Designing a minibinder against a Clavibacter amino acid acetyltransferase

The site on this Clavibacter amino acid acetyltransferase posed a mixed chemical problem. Aromatic and aliphatic side chains lay among acidic loops and exposed backbone, so a partner had to cover nonpolar surface while satisfying the polar groups it buried. The starting design was an 88-residue minibinder. All structures and effects on binding were computed predictions, not measurements.

Target sequence: MQIDVGHGRSGTDVRRVLEALPDWFGDPDAIDAYVVDAESDRYDSLLASDGTQVLGVALVHRHFPEAAELHLIAVAPEAQGRGIGRLLVERVSADLAASGCAVLSVHTVGPSFDHEPYARTRRFYGRLGFLPLEEHTGLDWSGPTLILVRPLR

Starting binder sequence: NEEDADIDPADRDRFVREASSLGLSYGGMKAALRRDPEFRRLVAEYRKKYPARIVNRLIKRVEKSVSGALRSFGTALYPPKKSAAAAQ

Here is the predicted structure of the unmutated complex.
């Protein structure tokens, strides 16, 4: 089945996808907040679909004409391992570049905090050309945050 | 004693680090963290040295910190633990 990625908003699909991922989003307050974000015009919203259901979601916050942040990216558990995360990042990046955006950033757990699942997250972004910019303690949480940047060219 | 400023900074930092690692592994689900045997052992260790009110503040600090991480690190592309059934 071919995966189509396009612009679209669905708080219902965001909730369904995140609720299926309790080891990442076990906190219902965090899910509620992302569902609100998914329906907000503050964020660009993208959906990955196989034609019958939404399998992946991304929310993008364009802070400046030159710079955007990947706010949420999640893939339904049954669809993981199929490259859908890459398809979402590549479509987001292409649309941003076409509109004059120069960089796409993302926040994640910093490497000075030893936590294997987030090391996998950093490796995912590294494979897609995200470069480490800065690590800060206490920025988003009590531990380290790594800011990664993907040049859009 | 109700002196957060009097808790040994190394003890505070260790608790926050270890408990946050567990909390992240449960996606911030408080009930799951509180049932975790390693978390329970850590809490019991600290309750031998510090009053319950100080340890409870550390737990709440961890829960708040993990919640902040979830709101800022919105990436979920694979299971947090490798599946033993997949075996590669």
């Amino acid at each position: 089945m071919q995966i189509d990625v396009g612009h679209g908003r669905s708080g219902t699909d965001v909730r369904r996808v995140l609720e299926a991922l309790p080891d990442w989003f076990g906190d219902p307050d965090a899910i509620d907040a992302y569902v609100v974000d998914a329906e907000s015009d503050r964020y660009d919203s993208l959906l990955a679909s196989d034609g019958t259901q939404v399998l992946g979601v991304a929310l993008v916050h364009r802070h400046f004409p030159e710079a955007a942040e990947l706010h949420l990216i999640a893939v339904a558990p049954e669809a993981q391992g199929r490259g859908i995360g890459r398809l979402l990042v590549e479509r987001v990046s292409a649309d941003l570049a076409a509109s004059g955006c120069a960089v796409l950033s993302v926040h994640t757990v910093g490497p000075s905090f030893d936590h294997e699942p987030y090391a996998r997250t950093r490796r995912f972004y590294g494979r897609l050309g995200f470069l480490p910019l800065e690590e800060h303690t206490g920025l988003d949480w009590s531990g380290p945050t790594l800011i990664l940047v993907r040049p859009l060219r | 004693n109700e002196e957060d400023a009097d808790i040994d900074p190394a003890d505070r930092d260790r608790f926050v680090r270890e408990a946050s690692s567990l909390g992240l592994s449960y996606g911030g689900m408080k009930a799951a963290l509180r049932r975790d045997p390693e978390f329970r052992r850590l809490v019991a260790e600290y309750r031998k040295k510090y009053p319950a009110r100080i340890v409870n503040r550390l737990i709440k600090r961890v829960e708040k910190s993990v919640s902040g991480a979830l709101r800022s690190f919105g990436t979920a592309l694979y299971p947090p633990k490798k599946s033993a059934a997949a075996a590669q």

The first candidate combined the binder mutations S25Q, G27S and A76Y. S25, in helix 1, had hydrogen-bonded to target H115, and loop residue G27 to the backbone of target D23, G26 and D27. A76, in the loop after helix 4, had rested against target W24 and F25 while pairing with the backbone of target I73 and V75. Predicted affinity diminished sharply versus the starting design, and no reliable pose emerged. Larger side chains may have crowded the close backbone contacts, though no single mutation could be blamed.

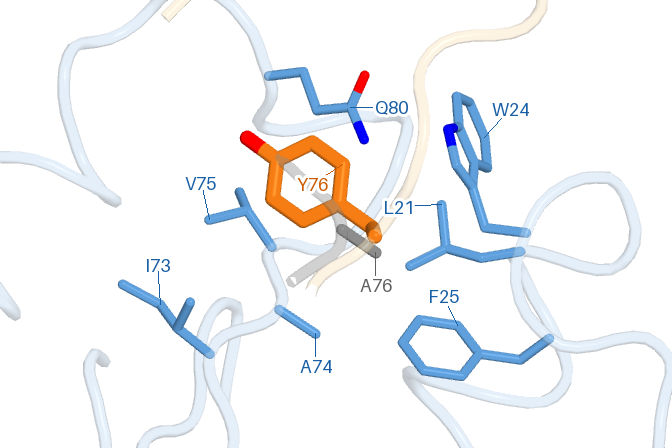
Binder A76Y near target W24, F25, I73 and V75, with the old side chain gray, the new one orange and target residues blue. The close-ups each come from a single predicted structure, whose polar contacts are dashed; the text counts only contacts that most of the models share.

S25D changed only the serine that bonded to target H115. The computed verdict was a greatly impaired binder, which could not be placed with confidence. A new carboxylate near target D23 may have been repelled or poorly solvated.

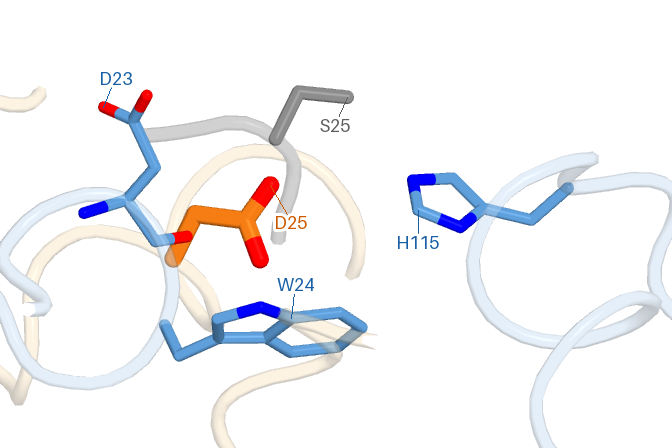
Binder S25D, laid onto the earlier design's pose, with target D23, W24 and H115.

M29N replaced a loop methionine that lay against target G26. Predicted affinity increased, and this became the best design so far. Asparagine kept the same contact, while binder R17 lost its packing against target F113. A shorter, polar residue may have suited this loop, but the contacts did not explain the gain.

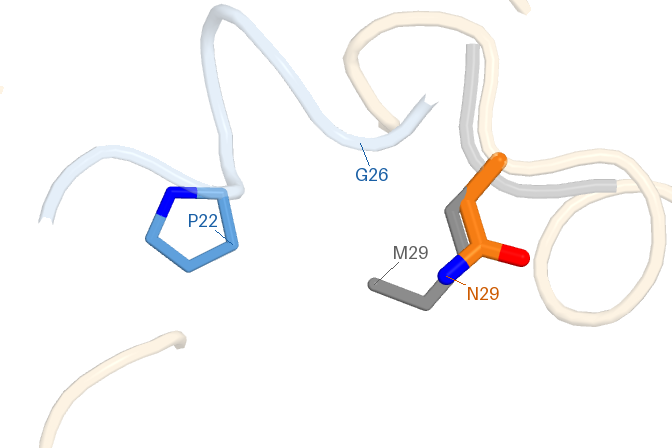
Binder M29N with target P22 and G26.

With M29N carried forward, R71P altered helix 4. The arginine had touched target A33, formed a salt bridge with target D37, and hydrogen-bonded to target H71 and, through its backbone, target Y34. The variant was predicted to bind far less tightly than the best design so far and had no dependable pose. Proline cannot supply the charge pair and may also have distorted the helix.

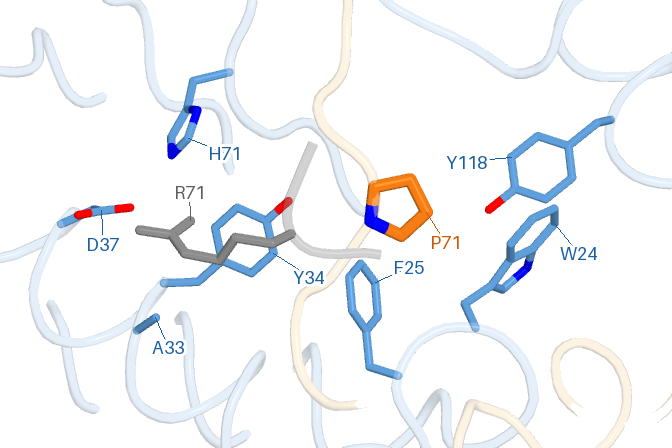
Binder R71P, laid onto the earlier design's pose, with target A33, Y34, D37 and H71.

The next candidate joined Y26S, A69E and F73Y. Y26, in helix 1, had grazed target P22, D23 and G26, and A69, in helix 4, had leaned on target W141. Loop residue F73 had nestled among target H107, T108, V109, D140, W141 and T145. Modelled affinity diminished greatly, leaving the pose uncertain. Adding a charge and a hydroxyl around target D140 and W141 plausibly disturbed the packing, although the individual effects were not separated.

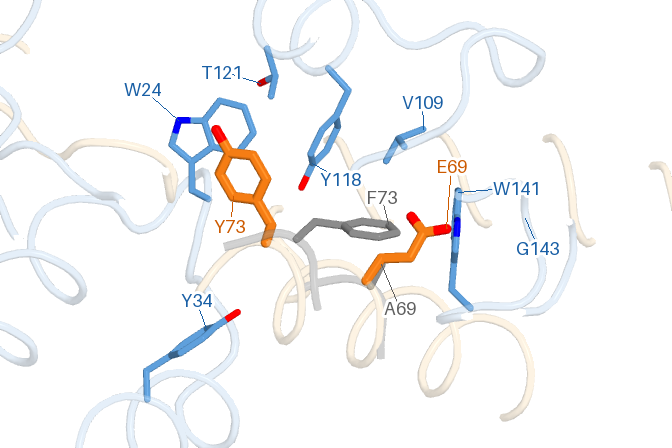
Binder F73Y and A69E, laid onto the earlier design's pose, with target V109, Y118 and W141.

D13E lengthened a helix 1 residue that had no persistent target contact. The computed verdict was a roughly equivalent binder, and the mutation was not kept. Glutamate preserved the charge and likewise stayed clear of the target, which probably explained the indifference.

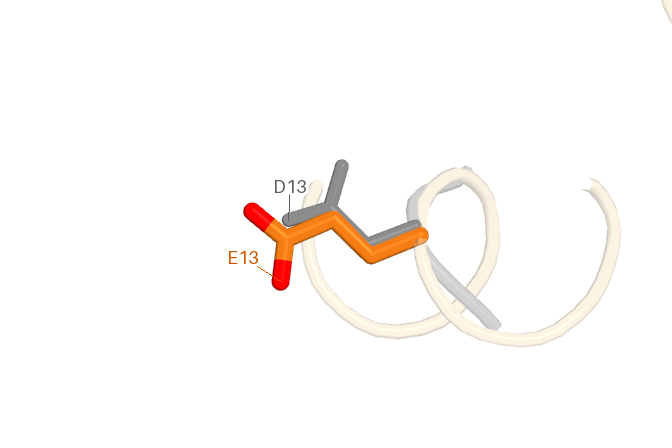
Binder D13E, with no target residue close enough to be drawn.

S65N replaced a helix 4 serine that hydrogen-bonded to both the backbone and side chain of target S142. Predicted affinity decreased. Asparagine kept those bonds and added packing against target W141 and S142, so the contacts did not account for the decline. The larger amide may have fitted with some strain.

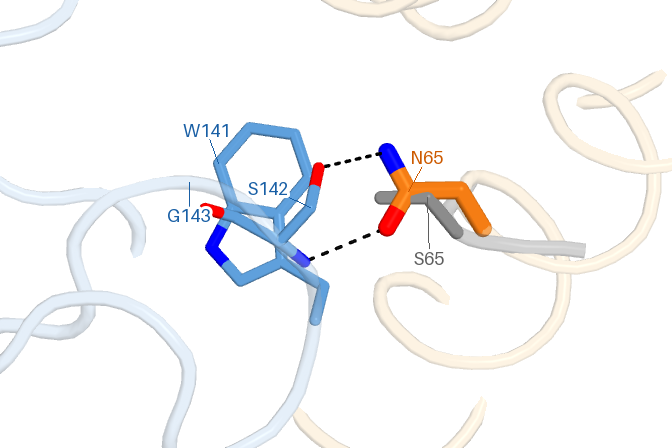
Binder S65N with target W141, S142 and G143.

G68N added a side chain where helix 4 brushed target D140. Taken alone, it was expected to leave binding about as tight as in the best design so far, and it was not adopted. Asparagine remained marginal to the interface. Binder S72 lost its hydrogen bond to target D140, suggesting that this bond mattered little.

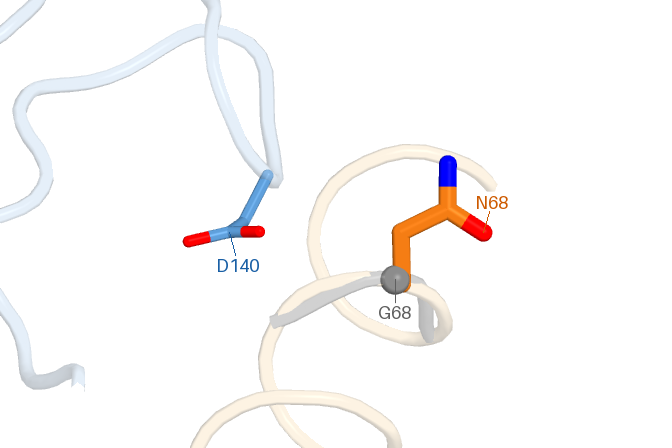
Binder G68N with target D140.

R71P was then combined with L77I and P79I, both in the loop after helix 4. R71 had supplied the salt bridge to target D37, L77 had packed against target I73, A74, V75 and F124, and the P79 backbone had bonded to target R120. Predicted affinity diminished steeply, without a trustworthy pose. R71P had done the same alone, so little could be inferred about either isoleucine.

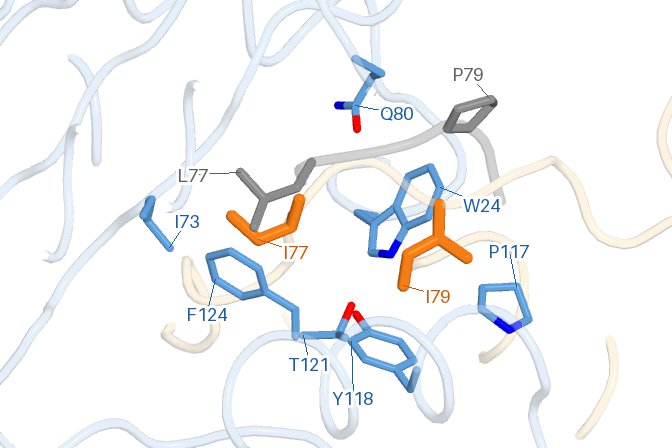
Binder L77I and P79I with target W24, I73, P117 and F124.

L77G removed the leucine side chain from the nonpolar patch around target I73 and F124. The modelled verdict was a severely impaired binder. Glycine made only a backbone hydrogen bond to target Q80. Elsewhere, binder S20 and L70 gained contacts, while binder L24, S67 and Y78 lost theirs with target H115, D27 and P117, respectively. The leucine apparently served as an anchor that also positioned the wider interface.

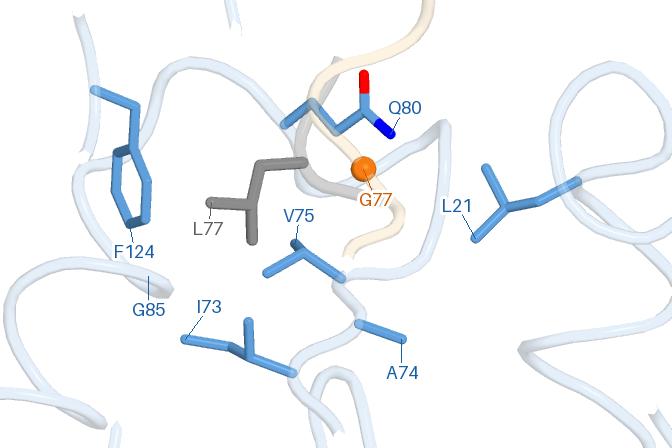
Binder L77G with target I73, V75, Q80 and F124.

L77N placed an amide of roughly leucine's size at the same patch. Predicted affinity decreased, though less than with glycine. Asparagine only skimmed target W24, V75 and Q80. Binder G74 gained a hydrogen bond to target Y34, but binder Y78 lost bonds to target W24, P117 and T121. Together, these single mutations suggested that position 77 needed both bulk and nonpolar character.

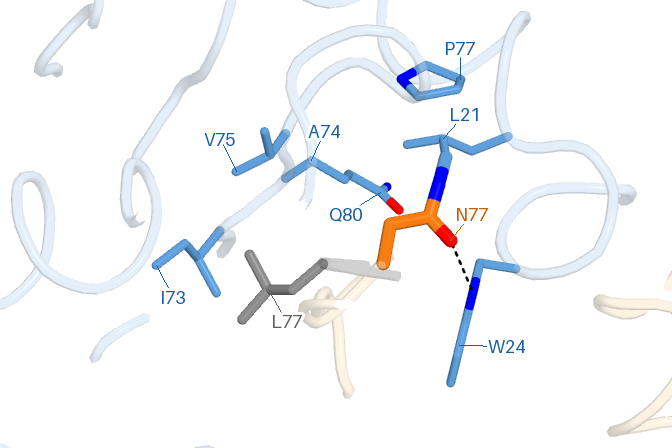
Binder L77N with target W24, I73, V75 and Q80.

K30R exchanged a helix 2 lysine that lightly touched target D27. The variant was predicted to bind about as tightly as the best design so far and was set aside. Arginine made no lasting contact, so the nearby acid probably offered no important charge pair to either residue.

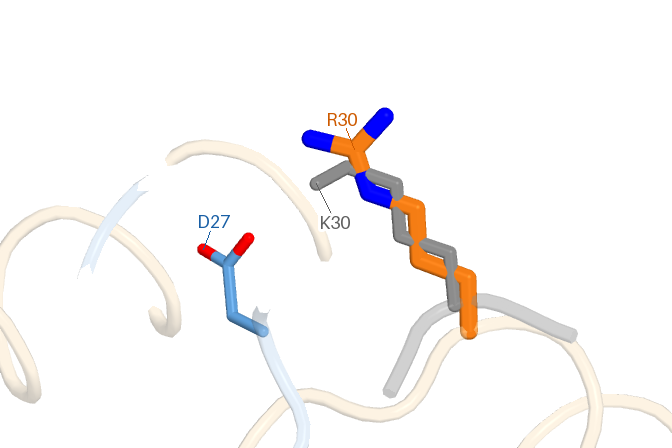
Binder K30R with target D27.

S21R enlarged a helix 1 residue lying against target F113. Computed affinity was essentially retained, and serine stayed in the design. Arginine packed against the same ring without finding another partner, perhaps because its charged end reached into solvent.

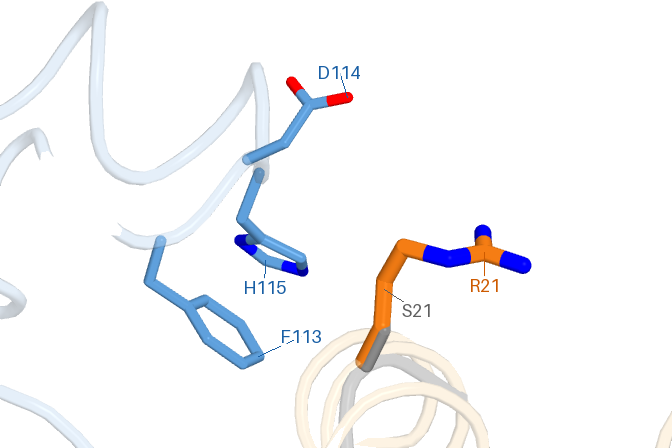
Binder S21R with target F113, D114 and H115.

Another candidate combined V16E and L22I in helix 1 with G68A in helix 4. V16 had grazed target S142, L22 had made no stable contact, and G68 had brushed target D140. Predicted affinity increased, and all three mutations joined M29N in the best design so far. Neither E16 nor I22 held a target contact, A68 remained peripheral, and the bond from binder S72 to target D140 was lost. The contacts did not explain the gain. Glutamate and alanine generally favor helices more than valine and glycine do, so a steadier fold was possible, but no mutation could be credited individually.

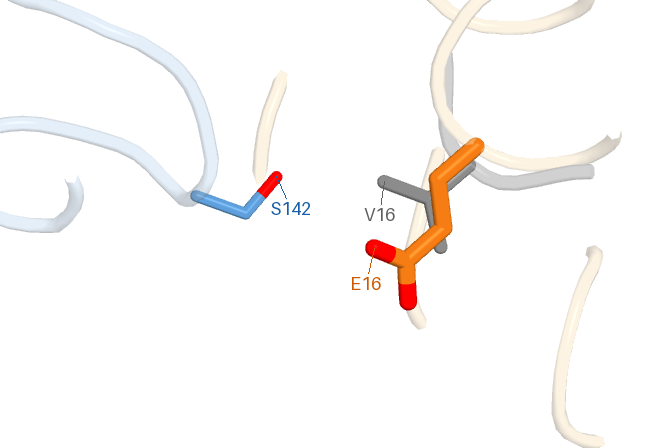
Binder V16E with target S142.

On that background, G27I, A76L and P79L introduced larger aliphatic residues into the loops. G27 had paired with the backbone of target D23, G26 and D27, and A76 with that of target I73 and V75, beside target W24 and F25. P79 now only skimmed target W24, Q80 and R120. The computed verdict was a heavily impaired binder with no reliable placement. Crowding at positions 27 and 76 was again a plausible but unisolated cause.

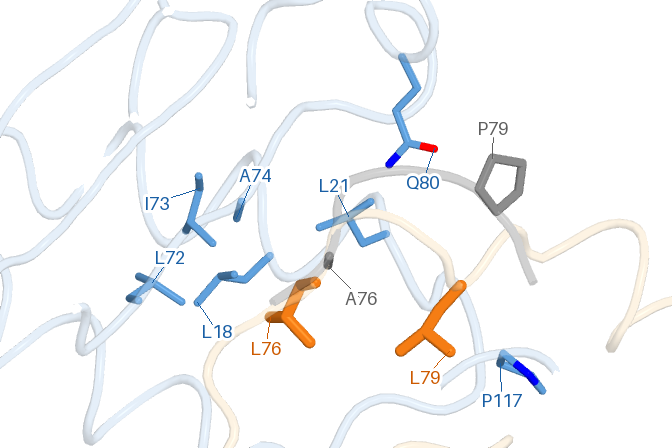
Binder A76L and P79L with target L21, I73, Q80 and P117.

G27Y, A69V and R71T together changed the backbone-pairing glycine, the alanine against target W141 and the arginine bridging to target D37. Predicted affinity decreased greatly. Y27 packed against target D23 and W24 but kept backbone pairing only with target G26. V69 touched target Y118 as well as W141. T71 touched target A30 and kept the backbone bond to target Y34, but lacked the links to target D37 and H71. Binder L24 and N29 also lost contact with target Y118 and G26, respectively. The added packing apparently could not offset the lost polar interactions, though each mutation's share remained unknown.

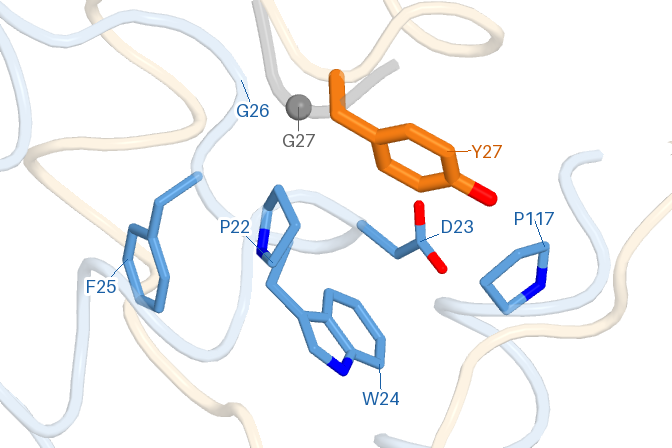
Binder G27Y with target D23, W24, F25 and G26.

The best design overall carried V16E, L22I, M29N and G68A. It was predicted to bind far better than the starting design, with a confidently modelled interface.

Final binder sequence: NEEDADIDPADRDRFEREASSIGLSYGGNKAALRRDPEFRRLVAEYRKKYPARIVNRLIKRVEKSVSAALRSFGTALYPPKKSAAAAQ

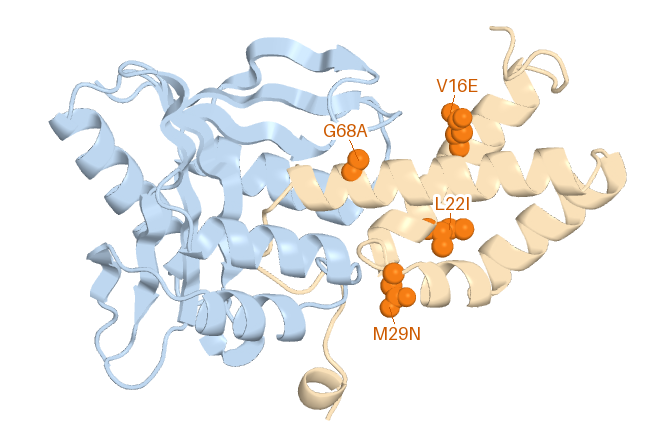
The whole final complex, with the target pale blue, the binder pale orange and side chains that differ from the start as orange spheres.

The predictions favored preserving helix 4 and the following loop, which carried most of the interface. There, binder F73 provided an aromatic ring near target V109 and W141, small binder G74 and A76 paired with the target strand, and binder L77 supplied nonpolar bulk near target F124. Binder T75, Y78 and P80 added packing but were never varied. Helix 4 fared best with serine at 65, alanine at 69 and arginine at 71 facing target D37. In the other contact region, the favored binder kept nonpolar L24 against the target's aromatic rings, serine at 25, glycine at 27 and asparagine at 29.

Single mutations argued against aspartate at binder position 25, asparagine at 65, proline at 71, and glycine or asparagine at 77. Combined mutations cautioned, less conclusively, against enlarging positions 27, 69 and 76 or adding polarity at 73. The predicted gains came from changes at or beyond the rim of the interface, and extra contacts alone were a poor guide to improvement.